# Replacements in a minibinder against a Bacillales cupin

A phenylalanine in a loop near the N terminus is the landmark of this site, set beside strands rich in valine, leucine and isoleucine. The target is a cupin from Bacillales, possibly one domain of a larger protein, and the binder is a 64-residue miniprotein.

Target sequence: MQIVNFGKAAGNEINNYDSILSTYSKIMKTEEPTNIGLIHIEKGGVVGYHQAPVPQLFVVVNGEGWVEGEDKKKVYLKSGEGVFWNKGEGHLSGSDEGLTALVIQSEELKV

Starting binder: SKIHVASEDGLEIVIEDREDEKGEYTSINLYAKDLDEAEKVMNVLEQVFSNNGVKRIESEIIKK

Folding the sequences together gives this model.
Amino acid sequence: MQIVNFGKAAGNEINNYDSILSTYSKIMKTEEPTNIGLIHIEKGGVVGYHQAPVPQLFVVVNGEGWVEGEDKKKVYLKSGEGVFWNKGEGHLSGSDEGLTALVIQSEELKV
Amino acid sequence: SKIHVASEDGLEIVIEDREDEKGEYTSINLYAKDLDEAEKVMNVLEQVFSNNGVKRIESEIIKK
């Protein structure tokens, strides 16, 4: 489980490469298995423990909450913060007050 | 290629592969009631796409 931050520091470190462009073209083709969605966790809600079927990014974009990986240690996330799970990693998420998270799932996803 | 995501709270995400006189690019359009939420979503999308090889992104947030 990798914790990611999409704040000031993350914005300053983004670079474009020809090799990265090649990877993106595969992801953006209509036949590439990329999912992008929004998860809404209501007040006191939980998304039950399961394994990531592919690499998965989960980023809080509204509200706040927490995630757990396989070590079962709760990591609190504010808006702009997220987590990256490798394929097969078990994880759990929840929120005491509610959150909306952006979810990106793709076999070759990297952060 | 086109990805279209719509949520119950009114955020819509439209991602398309396009081409103009400068070449190929990715278009990201967000249609939103909550502009603060949309800004955060756009920031994540732009950073993730750049990390995954996108060299040119054209993006716009449109208030519903």

Nothing here is measured in the lab: the structures and the effects on binding are all computed predictions.

At the start, the binder's helix lies against the target's F6, V59, V61 and L102, while its first two strands reach the target's I36 and L38. Every replacement is in the binder, and each step is compared with the incumbent, the best design so far.

## Step 1: E37K + V41L

In the binder's helix, E37 rests against the target's N62, and V41 against the target's V61 and L102. Predicted affinity falls. The variant cannot be placed reliably, so there are no new contacts to read. The charge reversal, the larger leucine or both could be responsible.

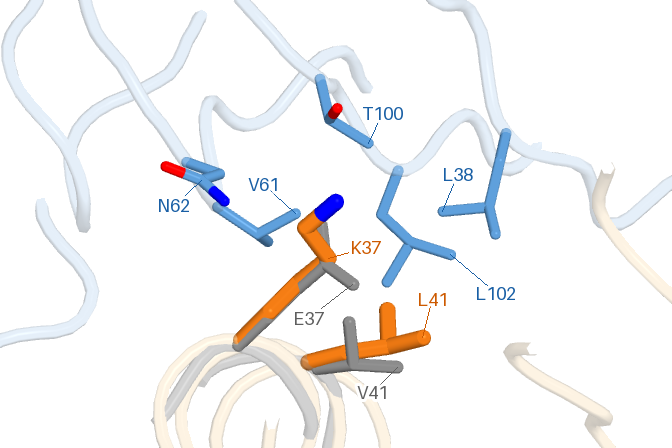
E37K + V41L laid onto the earlier pose near the target's V61, N62 and L102, with old side chains gray, new ones orange and target residues blue. Here and below, any dashes link polar atoms that lie close in one sampled model; the text counts only contacts that most of the models share.

## Step 2: F49W

F49, further along the helix, touches the target's Y24 and I36. With tryptophan there, predicted affinity falls. Again no trustworthy binding mode emerges. The indole may be too large for the space that a phenyl ring occupies.

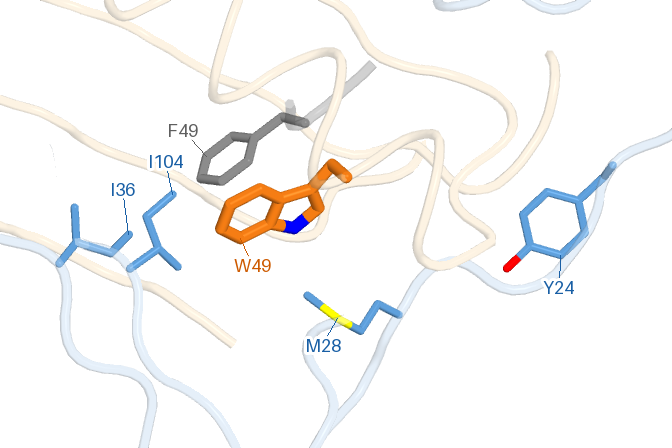
F49W with the target's Y24, M28, I36 and I104.

## Step 3: V54A

V54 sits in the loop after the helix and leans on the target's Y24. Predicted affinity stays about level, and the starting design remains the incumbent. The binder moves and alanine makes no lasting contact, which suggests that the valine's contact is worth little here.

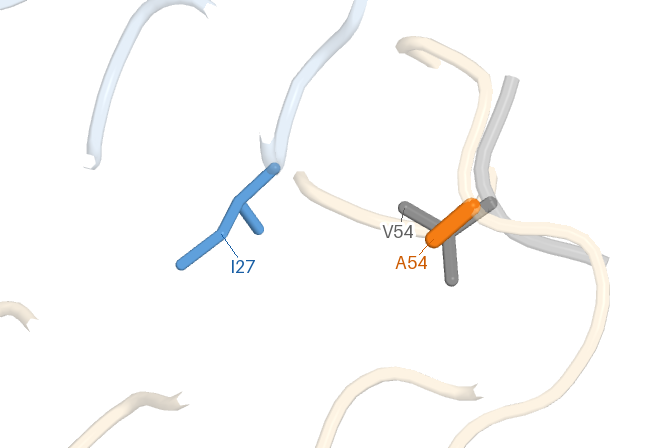
V54A near the target's I27, with the old binder laid onto the new pose.

## Step 4: H4Y + E37V

H4, in the first strand, has no consistent partner on the target, while E37 touches the target's N62. Predicted affinity rises, and both replacements are carried forward. In an adjusted pose, V37 keeps that contact and adds the target's V61, whereas Y4 stays out of contact. A compact nonpolar group plausibly suits V61 better than a carboxylate does, though an indirect effect of Y4 cannot be excluded.

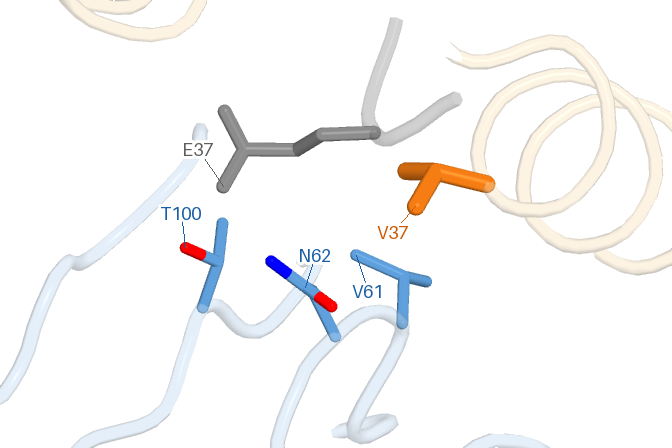
E37V with the target's V61, N62 and T100.

## Step 5: V37F

The binder's V37 now lies against the target's V61 and N62. Phenylalanine makes predicted affinity fall. The ring keeps those partners and also reaches the target's L38 and T100, but the binder shifts, parting its I3 and V5 from the target's I36 and G37. Extra bulk at this end of the helix seems to pry the first strand away.

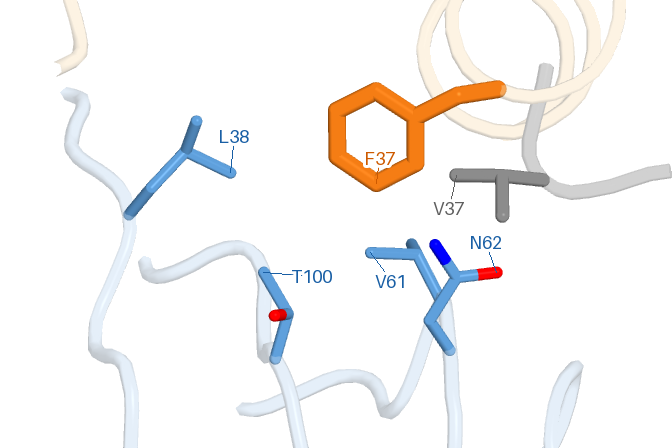
V37F with the target's L38, V61, N62 and T100.

## Step 6: I13M + E24K

I13, in the second strand, contacts the target's L38, and E24, in the third, is not steadily engaged. The result is a fall in predicted affinity. M13 turns to the target's L102, and K24 finds no partner. As the binder moves, its V5, L11 and L45 lose the target's G37, L38 and I36, respectively. Branched isoleucine may hold this region in register better, but the charge reversal could also matter.

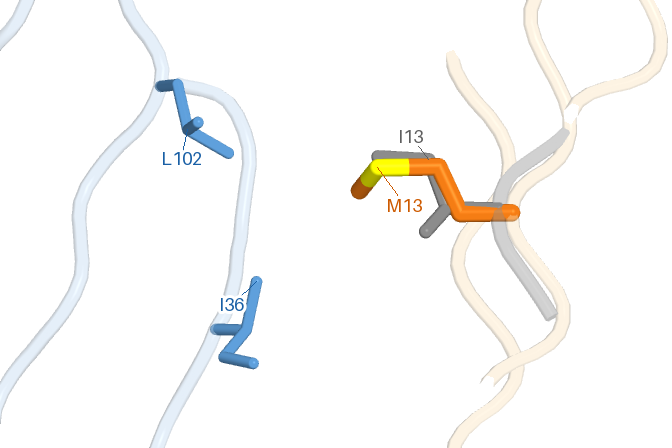
I13M near the target's I36 and L102, with the old binder laid onto the new pose.

## Step 7: G53H

G53, just past the helix, only grazes the target's K29 in the incumbent. Predicted affinity falls with histidine. The binder repositions, and H53 merely brushes the target's K110. These faint contacts explain little; perhaps the turn needs backbone angles that glycine adopts most easily.

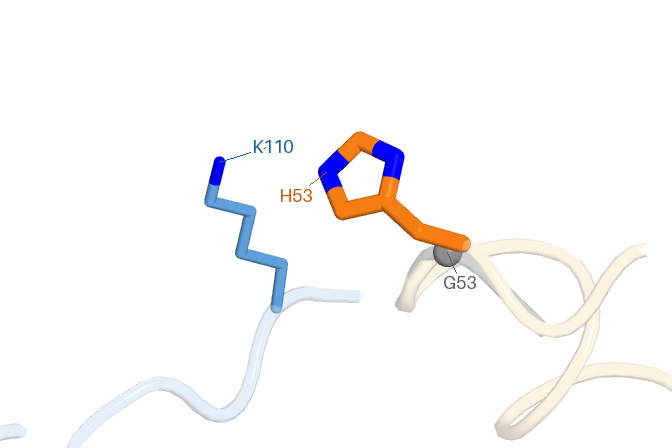
G53H near the target's K110, with the old binder laid onto the new pose.

## Step 8: E8P + K40L

E8, in the loop between the first two strands, makes no regular target contact. K40, in the helix, hydrogen-bonds to the target's S79. Predicted affinity rises sharply, and this variant becomes the incumbent.

The binder resettles with L40 against the target's V61, S79 and G80, and P8 against the target's H40. The binder's N43 also gains a hydrogen bond to the backbone of the target's F6. Leucine can cover this patch without burying a charge, and proline may stiffen the loop, but their shares of the gain cannot be separated.

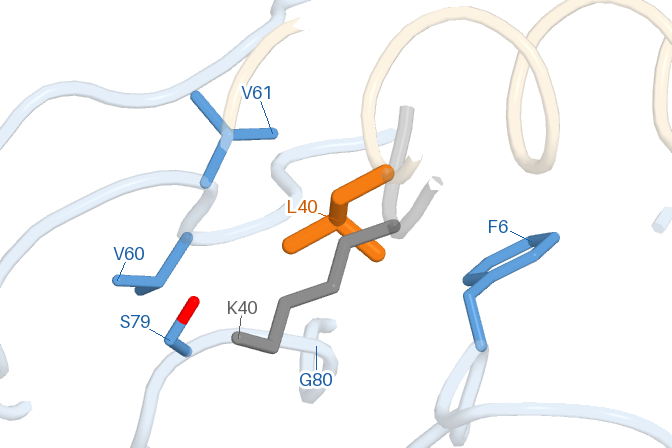
K40L with the target's F6, V61, S79 and G80.

## Step 9: S50M + G53L

S50, in the helix, skims the target's Y17, and G53 now makes backbone hydrogen bonds with the target's I20 and L21. Predicted affinity falls steeply. M50 finds no partner, and L53 has only glancing contact with the target's T34 and S106. In the altered pose, the binder's L40 leaves the target's S79 and its V48 leaves F6. As with histidine, a side chain at 53 may distort the turn, although S50M could contribute.

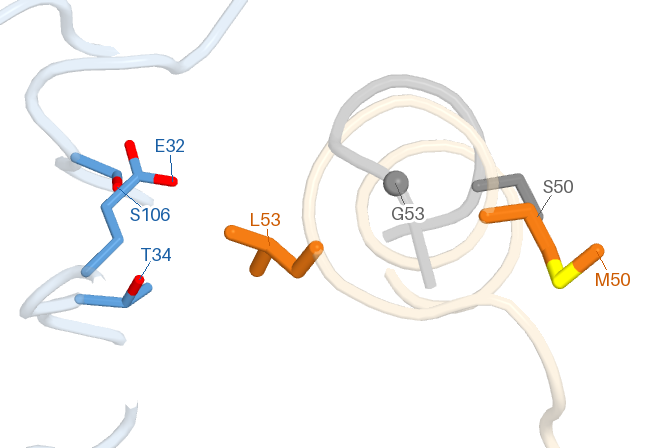
S50M + G53L near the target's E32, T34 and S106, with the old binder laid onto the new pose.

## Step 10: Q47L + F49G

These helix residues touch the target's F6 and I36, respectively. Together, the replacements make predicted affinity fall. L47 still meets F6, while G49 hardly reaches the target's I27. The binder slides, gaining contacts with the target's I27, M28 and K29 but losing N62, S79 and the hydrogen bond to F6. Glycine is the likelier cause, since it removes a nonpolar ring and tends to weaken helices.

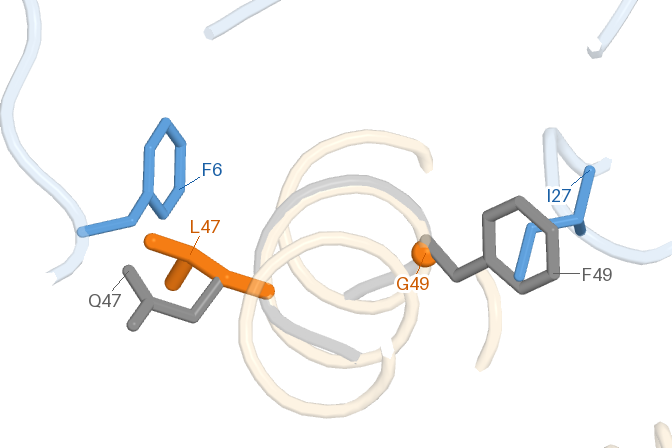
Q47L + F49G near the target's F6 and I27, with the old binder laid onto the new pose.

## Step 11: N43F

The binder's N43 hydrogen-bonds to the backbone of the target's F6. Predicted affinity is essentially unchanged, so the incumbent stays. F43 has no stable partner. The shifted binder gains contacts with the target's I27 and M28, while its L40 loses the target's S79 and its V48 loses F6. The gains may offset the losses, and the hydrogen bond appears dispensable.

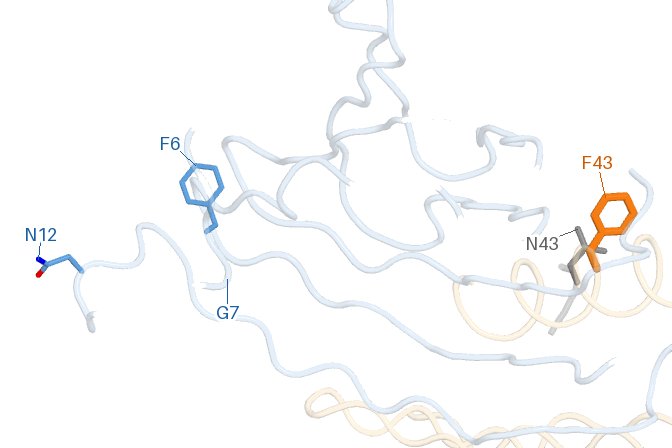
N43F with the target's F6, G7 and N12.

## Step 12: L40E + N51R

L40 covers the target's V61, S79 and G80, and N51, late in the helix, touches the target's Y17. A large fall in predicted affinity follows. In a changed pose, E40 contacts the target's K8 and V61 and hydrogen-bonds to the backbone of A9 and G80. R51 lies against the target's V111 and bonds to its backbone. These bonds may not repay the cost of stripping water from a carboxylate beside V61, though arginine's part is unresolved.

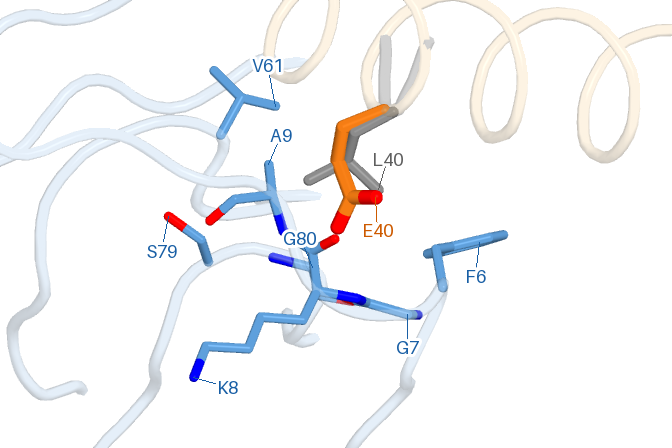
L40E near the target's K8, A9, V61 and G80, with the old binder laid onto the new pose.

## Step 13: I13Y + E24V

The binder's I13 rests on the target's L38, while its E24 has no steady partner. Here predicted affinity falls. The binder moves, Y13 only skims the target's G37, and V24 stays unengaged. Both tyrosine and methionine give up L38, hinting that isoleucine has the better shape, but each comes with a replacement at 24.

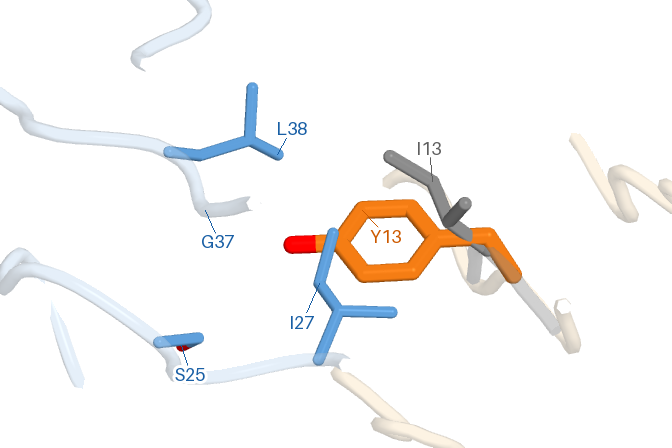
I13Y near the target's G37 and L38, with the old binder laid onto the new pose.

## Step 14: E24Q + V54R

E24 remains without a partner, and V54 now touches the target's L21. For this pair, predicted affinity falls. Neither new side chain holds onto the target, and the binder's L40 and V48 lose the target's S79 and F6. Since alanine at 54 is tolerated in an earlier design, arginine's bulk or charge is a likelier problem than the missing valine. Alternatively, E24 may matter indirectly, as every variant replacing it fares worse.

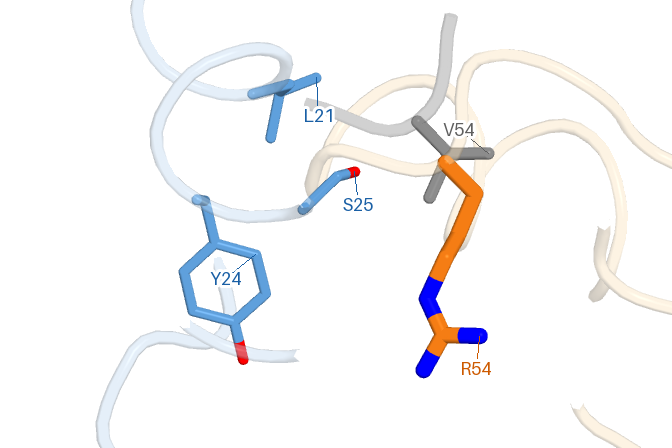
V54R with the target's L21, Y24 and S25.

## Step 15: V5S + L40K

V5, in the first strand, lies on the target's G37 and L38, and L40 on the target's V61, S79 and G80. Predicted affinity falls a long way. S5 only brushes the target's D18 and I36, and K40 keeps V61 and S79 but not G80. The repositioned binder picks up the target's I27 and M28 and loses the hydrogen bond to F6. Making two nonpolar contact residues polar probably costs more than those additions return.

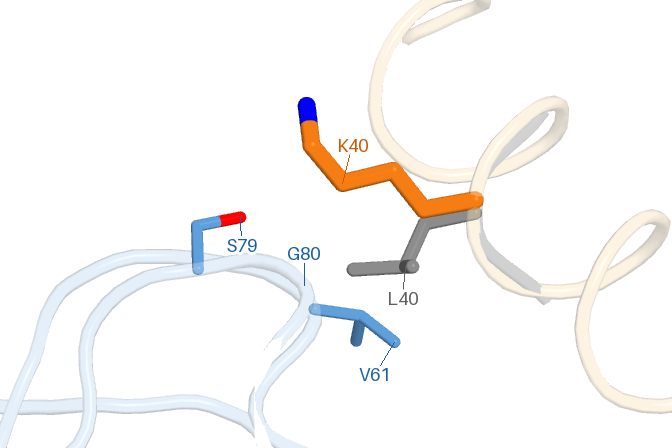
L40K near the target's V61, S79 and G80, with the old binder laid onto the new pose.

## Step 16: N52L

At the end of the helix, N52 touches the target's K110 and hydrogen-bonds to its backbone. Leucine brings a fall in predicted affinity. L52 settles against the target's E108 and L109, and the shifted binder loses contacts with the target's S79 and F6. Leucine is similar in size but has no amide, so the missing hydrogen bond is a likely cause.

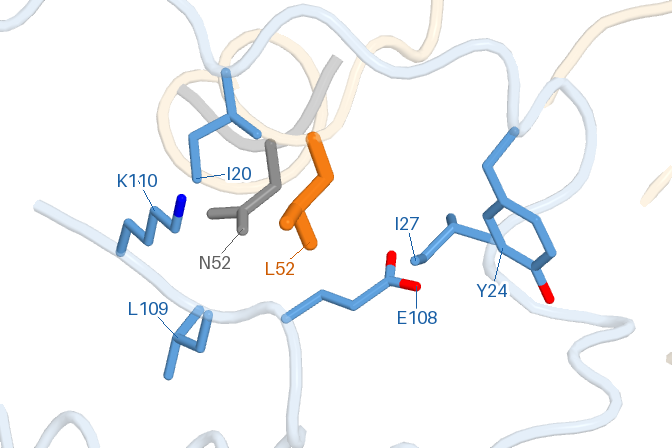
N52L with the target's E108, L109 and K110.

## Step 17: N51K

The binder's N51 touches the target's Y17. With lysine, predicted affinity rises, giving a new incumbent. K51 lies against the target's V111, and the pose adjusts so that the binder's F49 gains the target's I27 and M28, and its N52 also gains M28.

Lysine's methylene chain can rest on valine while its charge stays in water, and the better seating of its neighbors probably helps. Arginine also reaches V111 in step 12, which makes L40E the stronger suspect there.

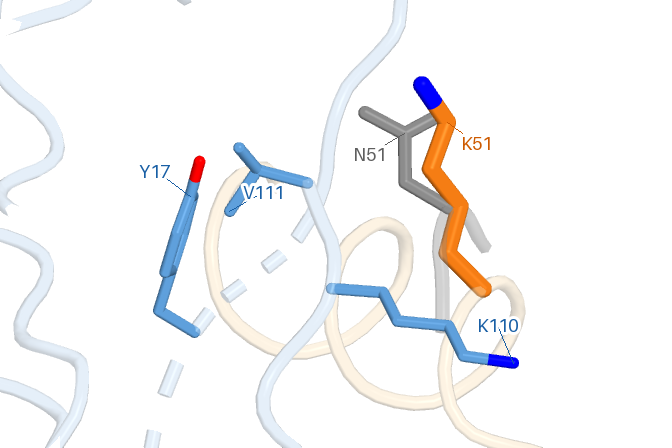
N51K with the target's Y17, K110 and V111.

## Step 18: I3V

I3, in the first strand, contacts the target's I27 and I36. Predicted affinity holds roughly steady, and the incumbent is retained. V3 just grazes the target's Y24, and the binder's L45 loses the target's I36 as the pose moves. The contacts do not explain why these losses cost so little.

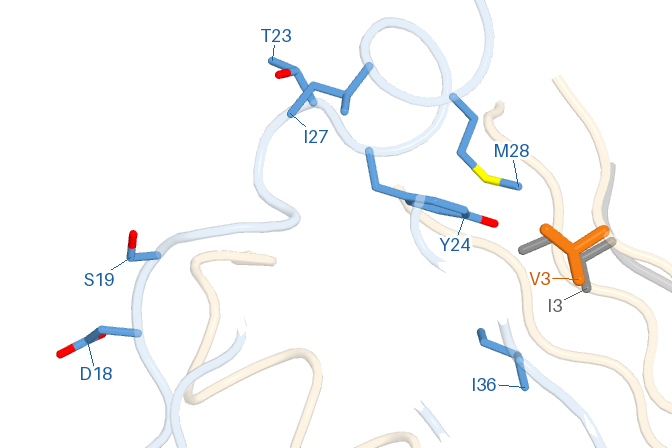
I3V with the target's Y24, I27 and I36.

## Step 19: L11V + N52K

L11, in the second strand, touches the target's L38. N52 contacts the target's M28, L109 and K110, bonding to the last one's backbone. Predicted affinity falls heavily.

V11 keeps L38, but K52 hydrogen-bonds to the target's T34 instead. In the new pose, the binder's V48, F49 and K51 lose the target's F6, I27 and V111, respectively, despite gains at L38 and T100. As with leucine, giving up the K110 bond seems to unseat the helix, though L11V may add to the loss.

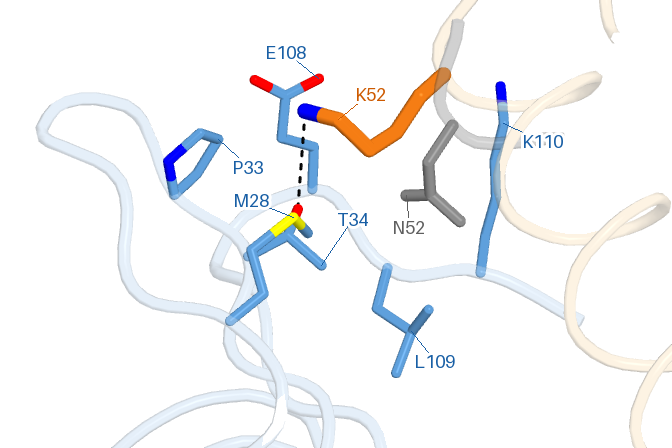
N52K with the target's M28, T34, L109 and K110.

## The resulting design

The best design overall is the incumbent from step 17, carrying H4Y + E8P + E37V + K40L + N51K. Its predicted affinity is far above that of the start, and its interface is modeled with confidence.

Final binder: SKIYVASPDGLEIVIEDREDEKGEYTSINLYAKDLDVAELVMNVLEQVFSKNGVKRIESEIIKK

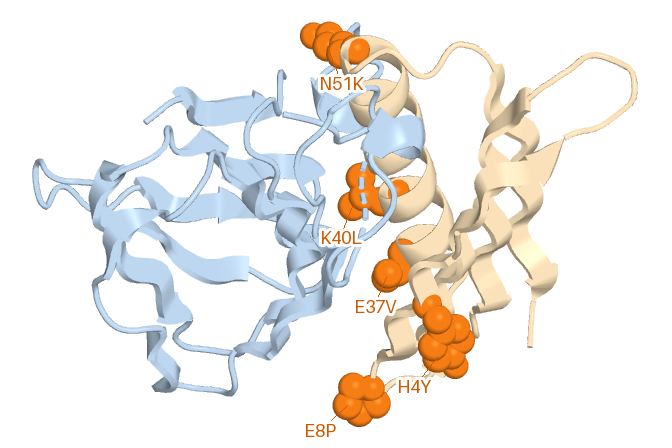
The whole final complex, with the target pale blue, the binder pale orange and the side chains that differ from the start as orange spheres.

## What this target wants from a binder

The predictions favor a helix with a nonpolar face of modestly sized side chains. Binder V37, L40 and V41 gather around the target's V61, while V44, L45 and V48 cover the target's F6, V59, I36, L102 and I104. Valine does better than phenylalanine at 37, and leucine looks preferable to either charge at 40, although that evidence comes from paired replacements. Binder E39 adds a salt bridge to the target's K8, but neither it nor positions 44, 45 and 48 are varied.

At the helix's far end, the predictions favor phenylalanine at 49 against the target's I27, M28 and I36, lysine at 51 along the target's V111, and asparagine at 52 bonded to the backbone of the target's K110. Glycine is favored at 53. On the binder's strands, aliphatic residues at 5, 11 and 13 cover the target's L38, and the proline at 8 is worth keeping. I3V, N43F and V54A each make little predicted difference.

The changes to avoid are larger rings at 37 or 49, a charge at 40, and loss of the amide at 52 or the glycine at 53. Added contacts count for little in these predictions when the rest of the binder is displaced to make them.